Q: An arginine on one of the target's helices sits among a phenylalanine and several acidic side chains of an antibody Fv. The target is a FUR family transcriptional regulator from Lachnospiraceae.

Target sequence: MSSEQVIDRLKDNGCRITKQRRLIVDVIMGNDHSSCKDIYYQVMAKDKTVGMATVYRMIRVLEDIGVVNRIDMIEINNE

Starting Fv: VH: QVQLVQSGAEVKKPGASVKVSCKAFGYTFDDGFTHWVRQAPGQGLEWVGWIDTEFGETNYAQKFQGRVTMTRDTSISTAYMELSRLRSDDTAVYYCARQDEDGGNIYIWGQGTMVTVSS VL: DIQMTQSPSSVSASVGDRVTIACRASESIVFNVNWYQQRPGKAPQLLIYAADILASGVPSRFSGSGSGTDFTLTINSLQPEDFATYYCQQQFGLELTFGGGTKLEIK

How do the two fit together?

A: That arginine is target Arg57. Numbering is sequential along each chain; binder residues are marked heavy or light, and all others are the target's. The heavy chain brings carboxylates to Arg16, Arg21, Arg57 and Arg60, while the light chain covers Tyr40, Tyr41, Met44 and Lys48. All structures and binding outcomes here are computational predictions, not measured in any experiment.

Q: What does heavy Phe33→Trp do?

A: The variant ranks about level with the start, which is kept. Either ring rests against Ala53 and Arg57, so the larger one finds no new partner. Heavy Asp102 loses its contacts with Thr18 and Gln20 at no evident net cost.

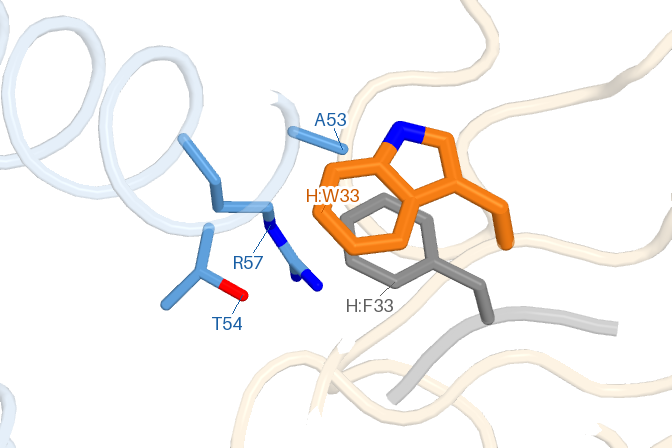
Heavy Phe33→Trp beside target Ala53, Thr54 and Arg57, with the old side chain gray, the new one orange and target residues blue. Dashes in these pictures mark polar contacts in a single prediction; the text follows the consensus of the predictions, so the two can differ.

Q: What about heavy Asp102→Asn with light Val30→Lys and light Gly93→Asp?

A: Predicted binding is stronger, making this the best design so far. Light Lys30 reaches Tyr41 as well as Met44, while light Asp93, like the glycine, only grazes Met52. Heavy Asn102 gives up a salt bridge to Arg16 and its hydrogen bonds, but heavy Phe55 spreads onto Arg60 and Asp64, and heavy Gly104 gains a backbone hydrogen bond to Thr54. No single edit can take the credit.

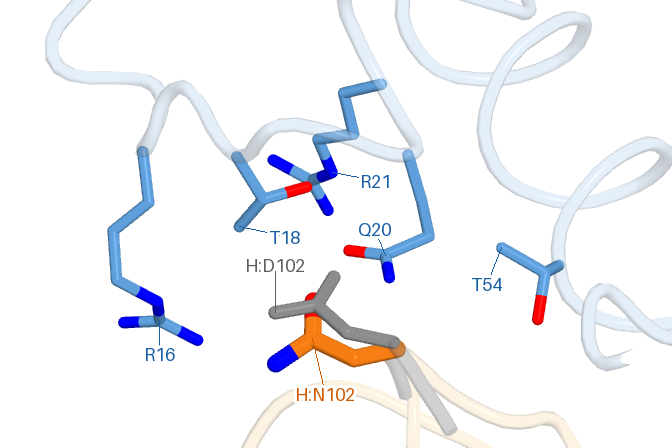
Heavy Asp102→Asn near target Arg16, Thr18 and Gln20.

Q: And heavy Gly32→Pro, heavy Asp52→Gly and heavy Phe55→Asp?

A: This variant ranks lower and is dropped. The pose shifts, and although the proline settles against Ala53 and Arg57, heavy 52 loses its salt bridge to Arg57 and heavy 55 leaves Arg60, Val61 and Asp64. Those losses plausibly outweigh the gain.

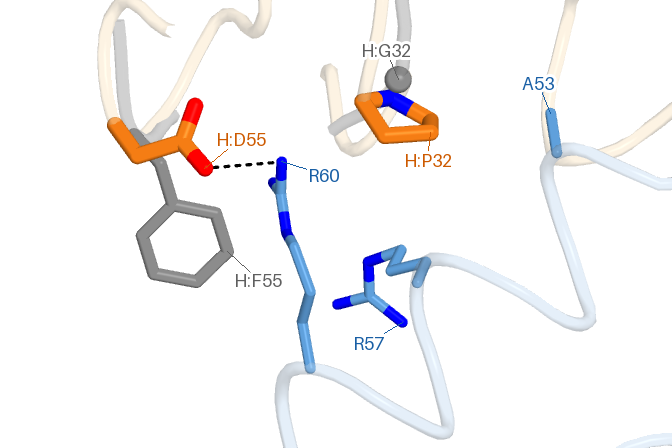
Heavy Phe55→Asp and Gly32→Pro near target Ala53, Arg57 and Arg60, with the old binder laid onto the new pose.

Q: How does heavy Glu101→Asp fare with light Ala50→Trp?

A: Predicted binding is weaker, so neither is kept. The shorter acid retains Arg21, trades Arg16 for Arg57 and loses its backbone hydrogen bond to Thr54. The tryptophan leaves Lys48 and lies along Thr49, Val50 and Gly51, perhaps crowding out light Tyr49, which loses Thr49.

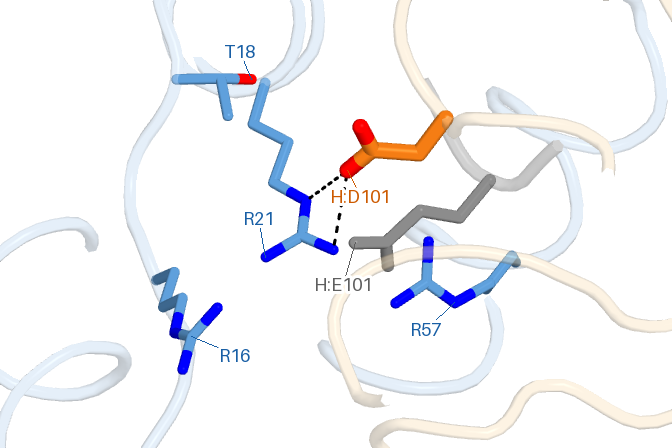
Heavy Glu101→Asp among target Arg16, Arg21 and Arg57.

Q: What happens with light Lys30→Ser?

A: The ranking hardly moves, and lysine stays. Serine keeps Met44 but loses Tyr41, suggesting that neither that contact nor the positive charge matters much here.

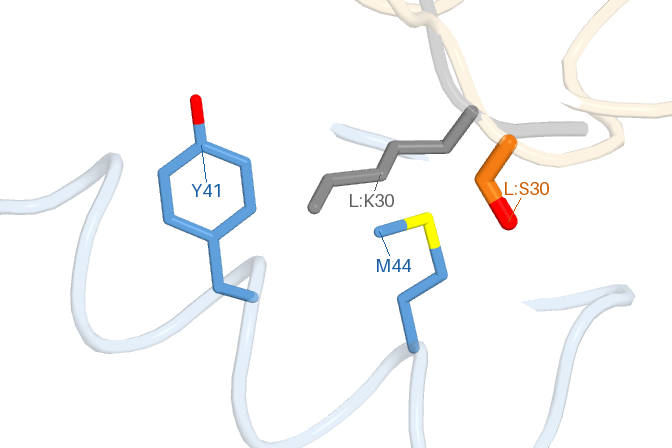
Light Lys30→Ser beside target Tyr41 and Met44.

Q: And heavy Asn102→Thr with light Asp93→Leu?

A: Predicted binding is about the same, and the pair is set aside. Threonine sits more firmly against Gln20 than asparagine does, while leucine loses the faint Met52 contact and finds no lasting partner.

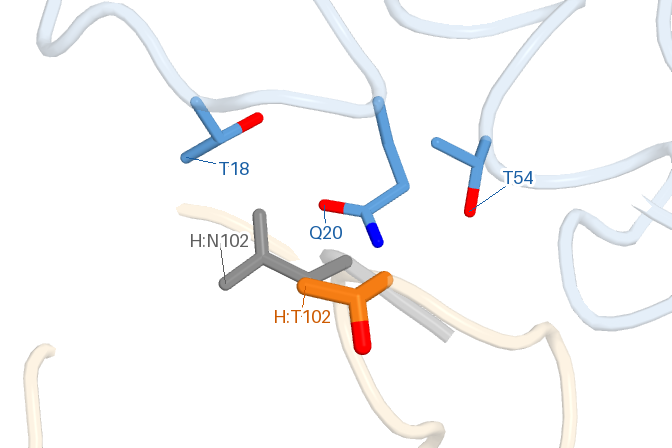
Heavy Asn102→Thr near target Thr18, Gln20 and Thr54.

Q: What comes of heavy Asp30→Thr with heavy Asn102→Asp?

A: The variant ranks higher and becomes the best design so far. Heavy 30, previously out of contact, now brushes Arg57, and the restored aspartate only skims Thr18 and Gln20. Such faint contacts do not explain the gain, though an acid at heavy 102 may suit the nearby arginines.

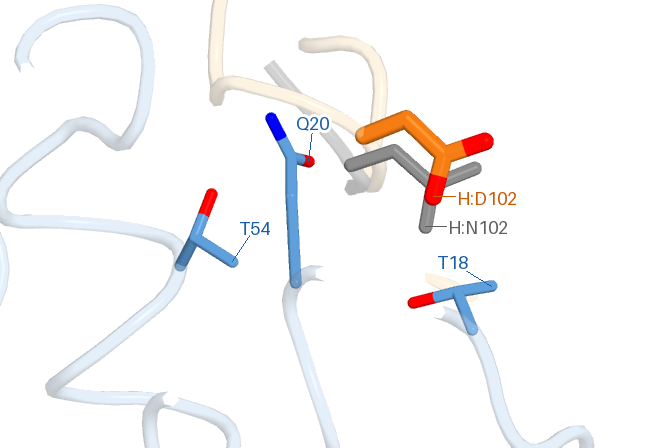
Heavy Asn102→Asp near target Thr18, Gln20 and Thr54.

Q: How about light Asn32→Ile with light Asp52→Ser?

A: Predicted binding is far weaker, and both are dropped. Isoleucine meets Met44 but cannot replace asparagine's hydrogen bond to Tyr40, and serine loses the salt bridge to Lys48. Heavy Glu101 and heavy Gly104 also lose their backbone bonds to Thr54. New contacts elsewhere apparently fail to compensate.

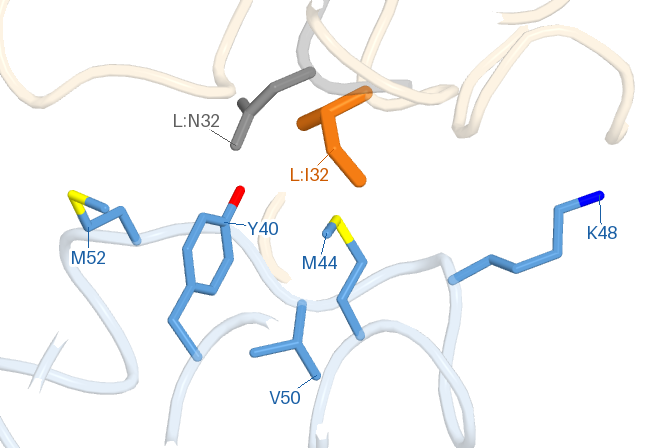
Light Asn32→Ile near target Tyr40, Met44 and Lys48.

Q: And heavy Gly104→Glu with light Ile53→Pro?

A: It ranks lower, so neither carries forward. Glutamate lies against Thr54 and hydrogen-bonds to it in place of glycine's backbone, while proline keeps the Lys48 contact. The contacts leave the decline unexplained; removing a glycine or adding a proline could strain a loop.

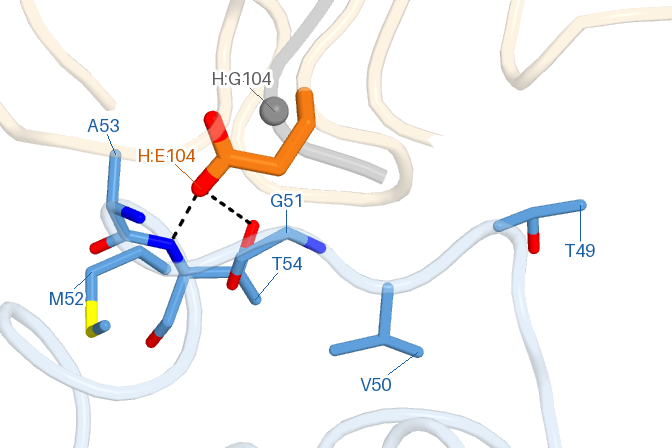
Heavy Gly104→Glu beside the target stretch from Thr49 to Thr54.

Q: What does heavy Gly32→Tyr do alone?

A: It weakens predicted binding, and glycine stays. The ring merely exchanges a glancing contact with Arg57 for one with Arg16, while heavy Glu101 loses its backbone bond to Thr54. Its bulk may disturb the neighboring loop.

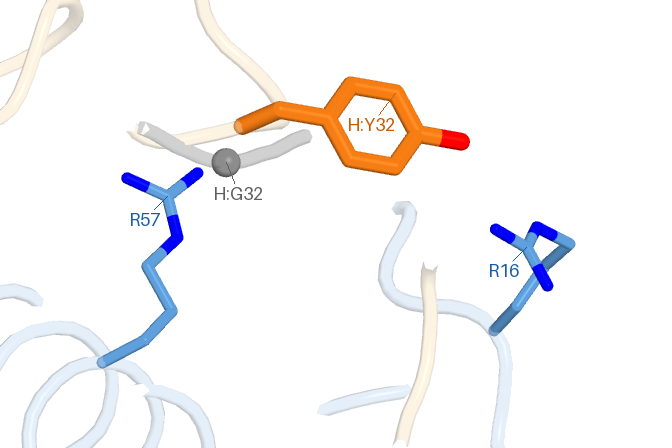
Heavy Gly32→Tyr near target Arg16 and Arg57.

Q: What about heavy Thr30→Glu, light Lys30→Ile and light Asp52→Thr?

A: Together they rank far lower and are discarded. Heavy Glu30 gains a backbone hydrogen bond to Arg57, and light Ile30 keeps Tyr41 and Met44, but neutral light Thr52 cannot form the salt bridge to Lys48. Both variants lacking that bridge fall steeply, which implicates it without isolating it.

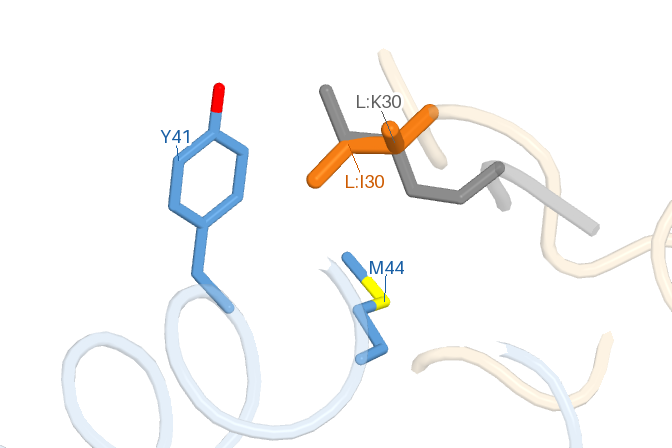
Light Lys30→Ile beside target Tyr41 and Met44.

Q: And light Leu94→Asn?

A: Predicted binding is much weaker, so leucine stays. It nestles against Met52, Ala53 and Tyr56, whereas asparagine only grazes Met52 and Tyr56. The two are similar in size, so this patch probably needs a nonpolar partner.

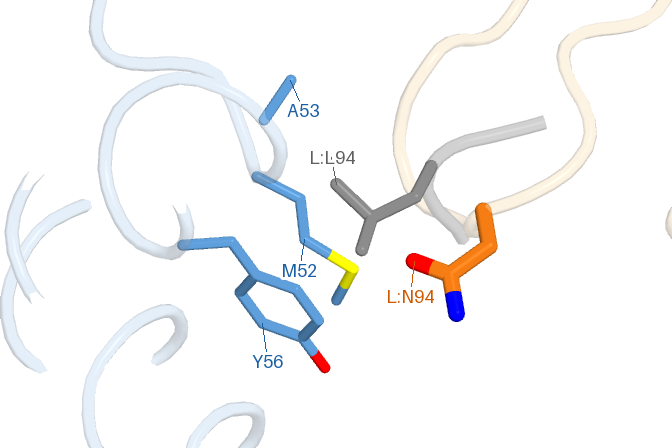
Light Leu94→Asn near target Met52, Ala53 and Tyr56.

Q: How does heavy Phe55→Gln fare?

A: It ranks far below the best design so far and is dropped. Phenylalanine covers Arg60, Val61 and Asp64, which glutamine scarcely reaches. A broad nonpolar face likely suits the valine and the carbon stems of its charged neighbors better than a flexible amide does.

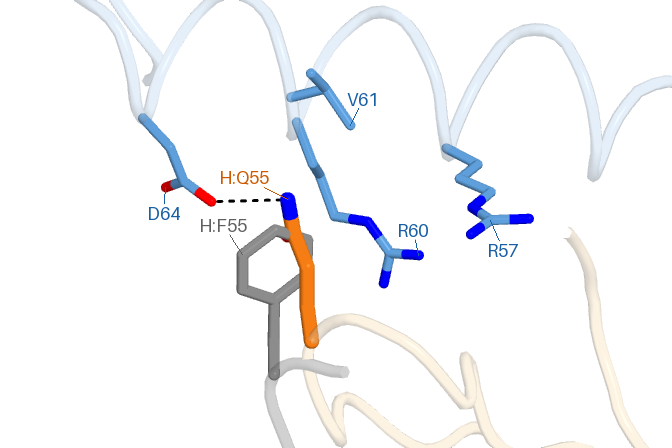
Heavy Phe55→Gln beside target Arg60, Val61 and Asp64.

Q: What happens with heavy Gly32→Asp?

A: Predicted binding is essentially unchanged, and glycine remains. Both residues just brush Arg57, with no salt bridge from the acid. Heavy Glu101 loses its backbone bond to Thr54, as with tyrosine, but here heavy Asp102 picks one up, which may explain the difference.

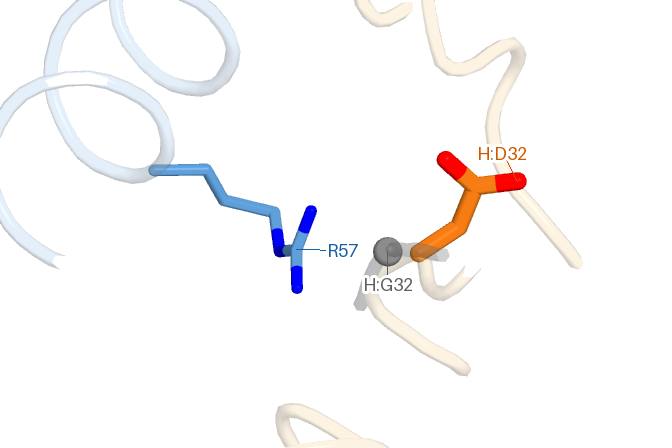
Heavy Gly32→Asp beside target Arg57.

Q: And heavy Gly103→His?

A: Predicted binding is stronger, and this becomes the best design so far. Histidine keeps glycine's backbone bond with Gly51 and rests against Gln20 instead of bonding to it. It also lies against Thr49, hydrogen-bonding to its side chain and backbone, so a polar ring seems well matched here. Elsewhere, heavy Asp31 gains salt bridges to Arg21 and Arg57, though some light-chain packing against Lys48 goes.

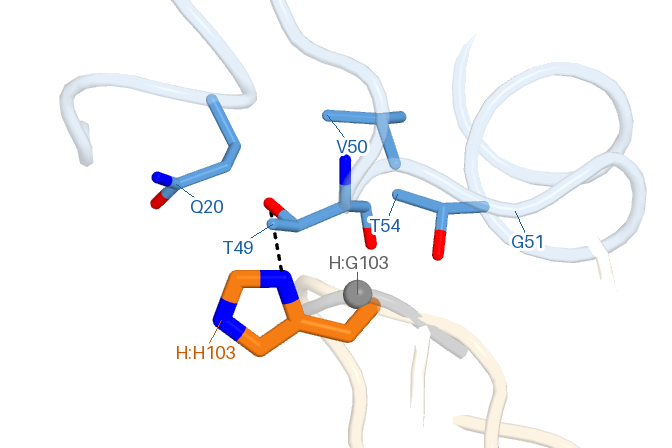
Heavy Gly103→His near target Gln20, Thr49 and Gly51.

Q: What about heavy Phe33→Met, heavy Gly104→Ile and light Leu94→Tyr?

A: That variant ranks far lower and is not kept. Methionine holds Ala53 but loses Arg57, isoleucine exchanges the backbone bond to Thr54 for contacts with Thr49, and tyrosine retains only Met52 of leucine's patch. Tyrosine may be too large there, but any of the edits could contribute.

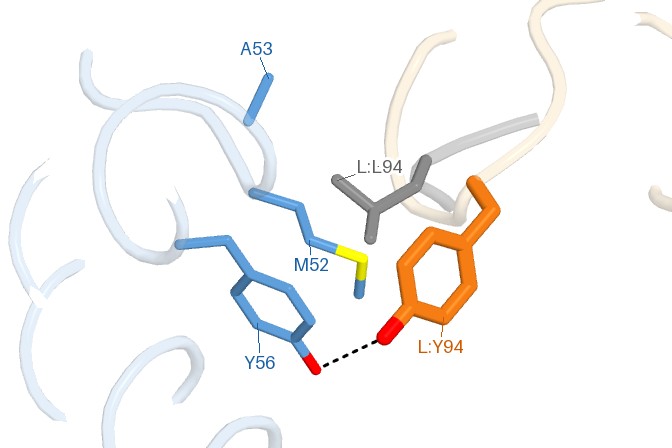
Light Leu94→Tyr near target Met52, Ala53 and Tyr56.

Q: How does light Lys30→Leu compare?

A: It ranks about the same, so lysine stays. Lysine now contacts only Met44, and leucine adds Tyr41. As with serine, that contact seems to count for little.

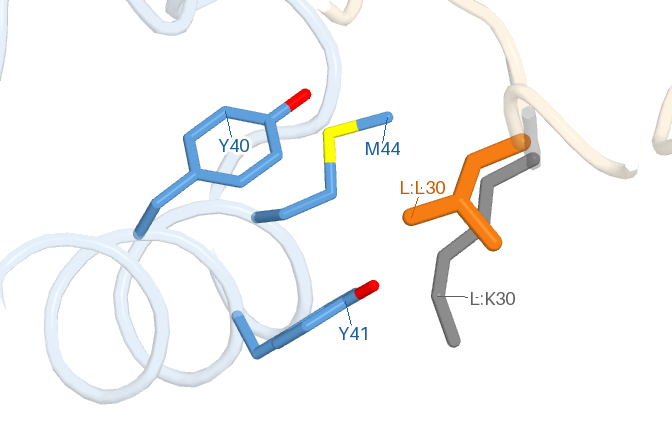
Light Lys30→Leu beside target Tyr40, Tyr41 and Met44.

Q: And heavy His103→Gly with light Asp93→Gly?

A: Predicted binding is far weaker, and neither reversion is kept. Heavy 103 loses its hydrogen bonds to Thr49 and Gly51, and light 93 loses the salt bridge to Lys37 that it makes in the best design so far. This fits the earlier gain from histidine, though the aspartate's share is uncertain.

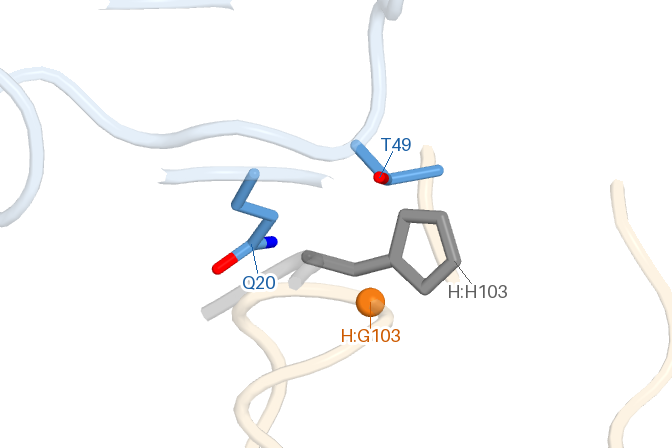
Heavy His103→Gly near target Gln20 and Thr49, with the old binder laid onto the new pose.

Q: Which design ranks highest overall?

A: The variant that introduces heavy Gly103→His, which ranks far above the start. It also carries heavy Asp30→Thr, light Val30→Lys and light Gly93→Asp, and its interface is predicted with confidence.

Its sequence: VH: QVQLVQSGAEVKKPGASVKVSCKAFGYTFTDGFTHWVRQAPGQGLEWVGWIDTEFGETNYAQKFQGRVTMTRDTSISTAYMELSRLRSDDTAVYYCARQDEDHGNIYIWGQGTMVTVSS VL: DIQMTQSPSSVSASVGDRVTIACRASESIKFNVNWYQQRPGKAPQLLIYAADILASGVPSRFSGSGSGTDFTLTINSLQPEDFATYYCQQQFDLELTFGGGTKLEIK

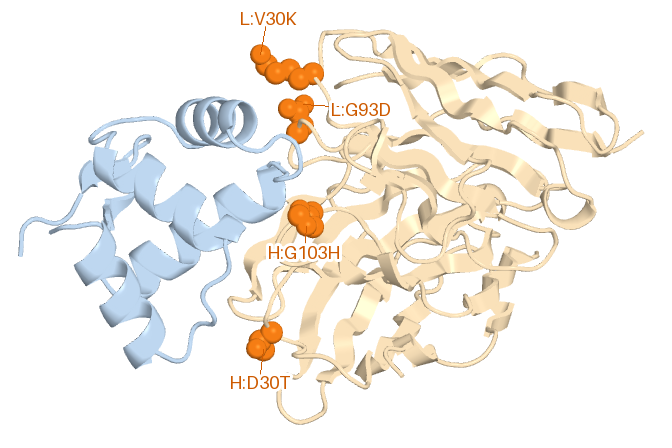
The whole final complex, with the target pale blue, the binder pale orange and side chains that differ from the start as orange spheres.

Q: What does this target want from a binder?

A: The predictions favor nonpolar anchors surrounded by acids. The clearest anchors, each supported by a single edit, are heavy Phe55 over Arg60, Val61 and Asp64, and light Leu94 against Met52, Ala53 and Tyr56. A single edit also supports heavy His103, a hydrogen-bonding ring beside Thr49.

In the model, acids at heavy 31, 52, 54, 101 and 102 meet the arginines, light Asp52 and light Asp93 pair with Lys48 and Lys37, and light Asn32 bonds to Tyr40, although their individual worth is less certain. Light 30 tolerates varied side chains. The predictions argue against polar replacements at the anchors and tyrosine at heavy 32 and, more tentatively, against removing the charge at light 52 or replacing heavy Gly104.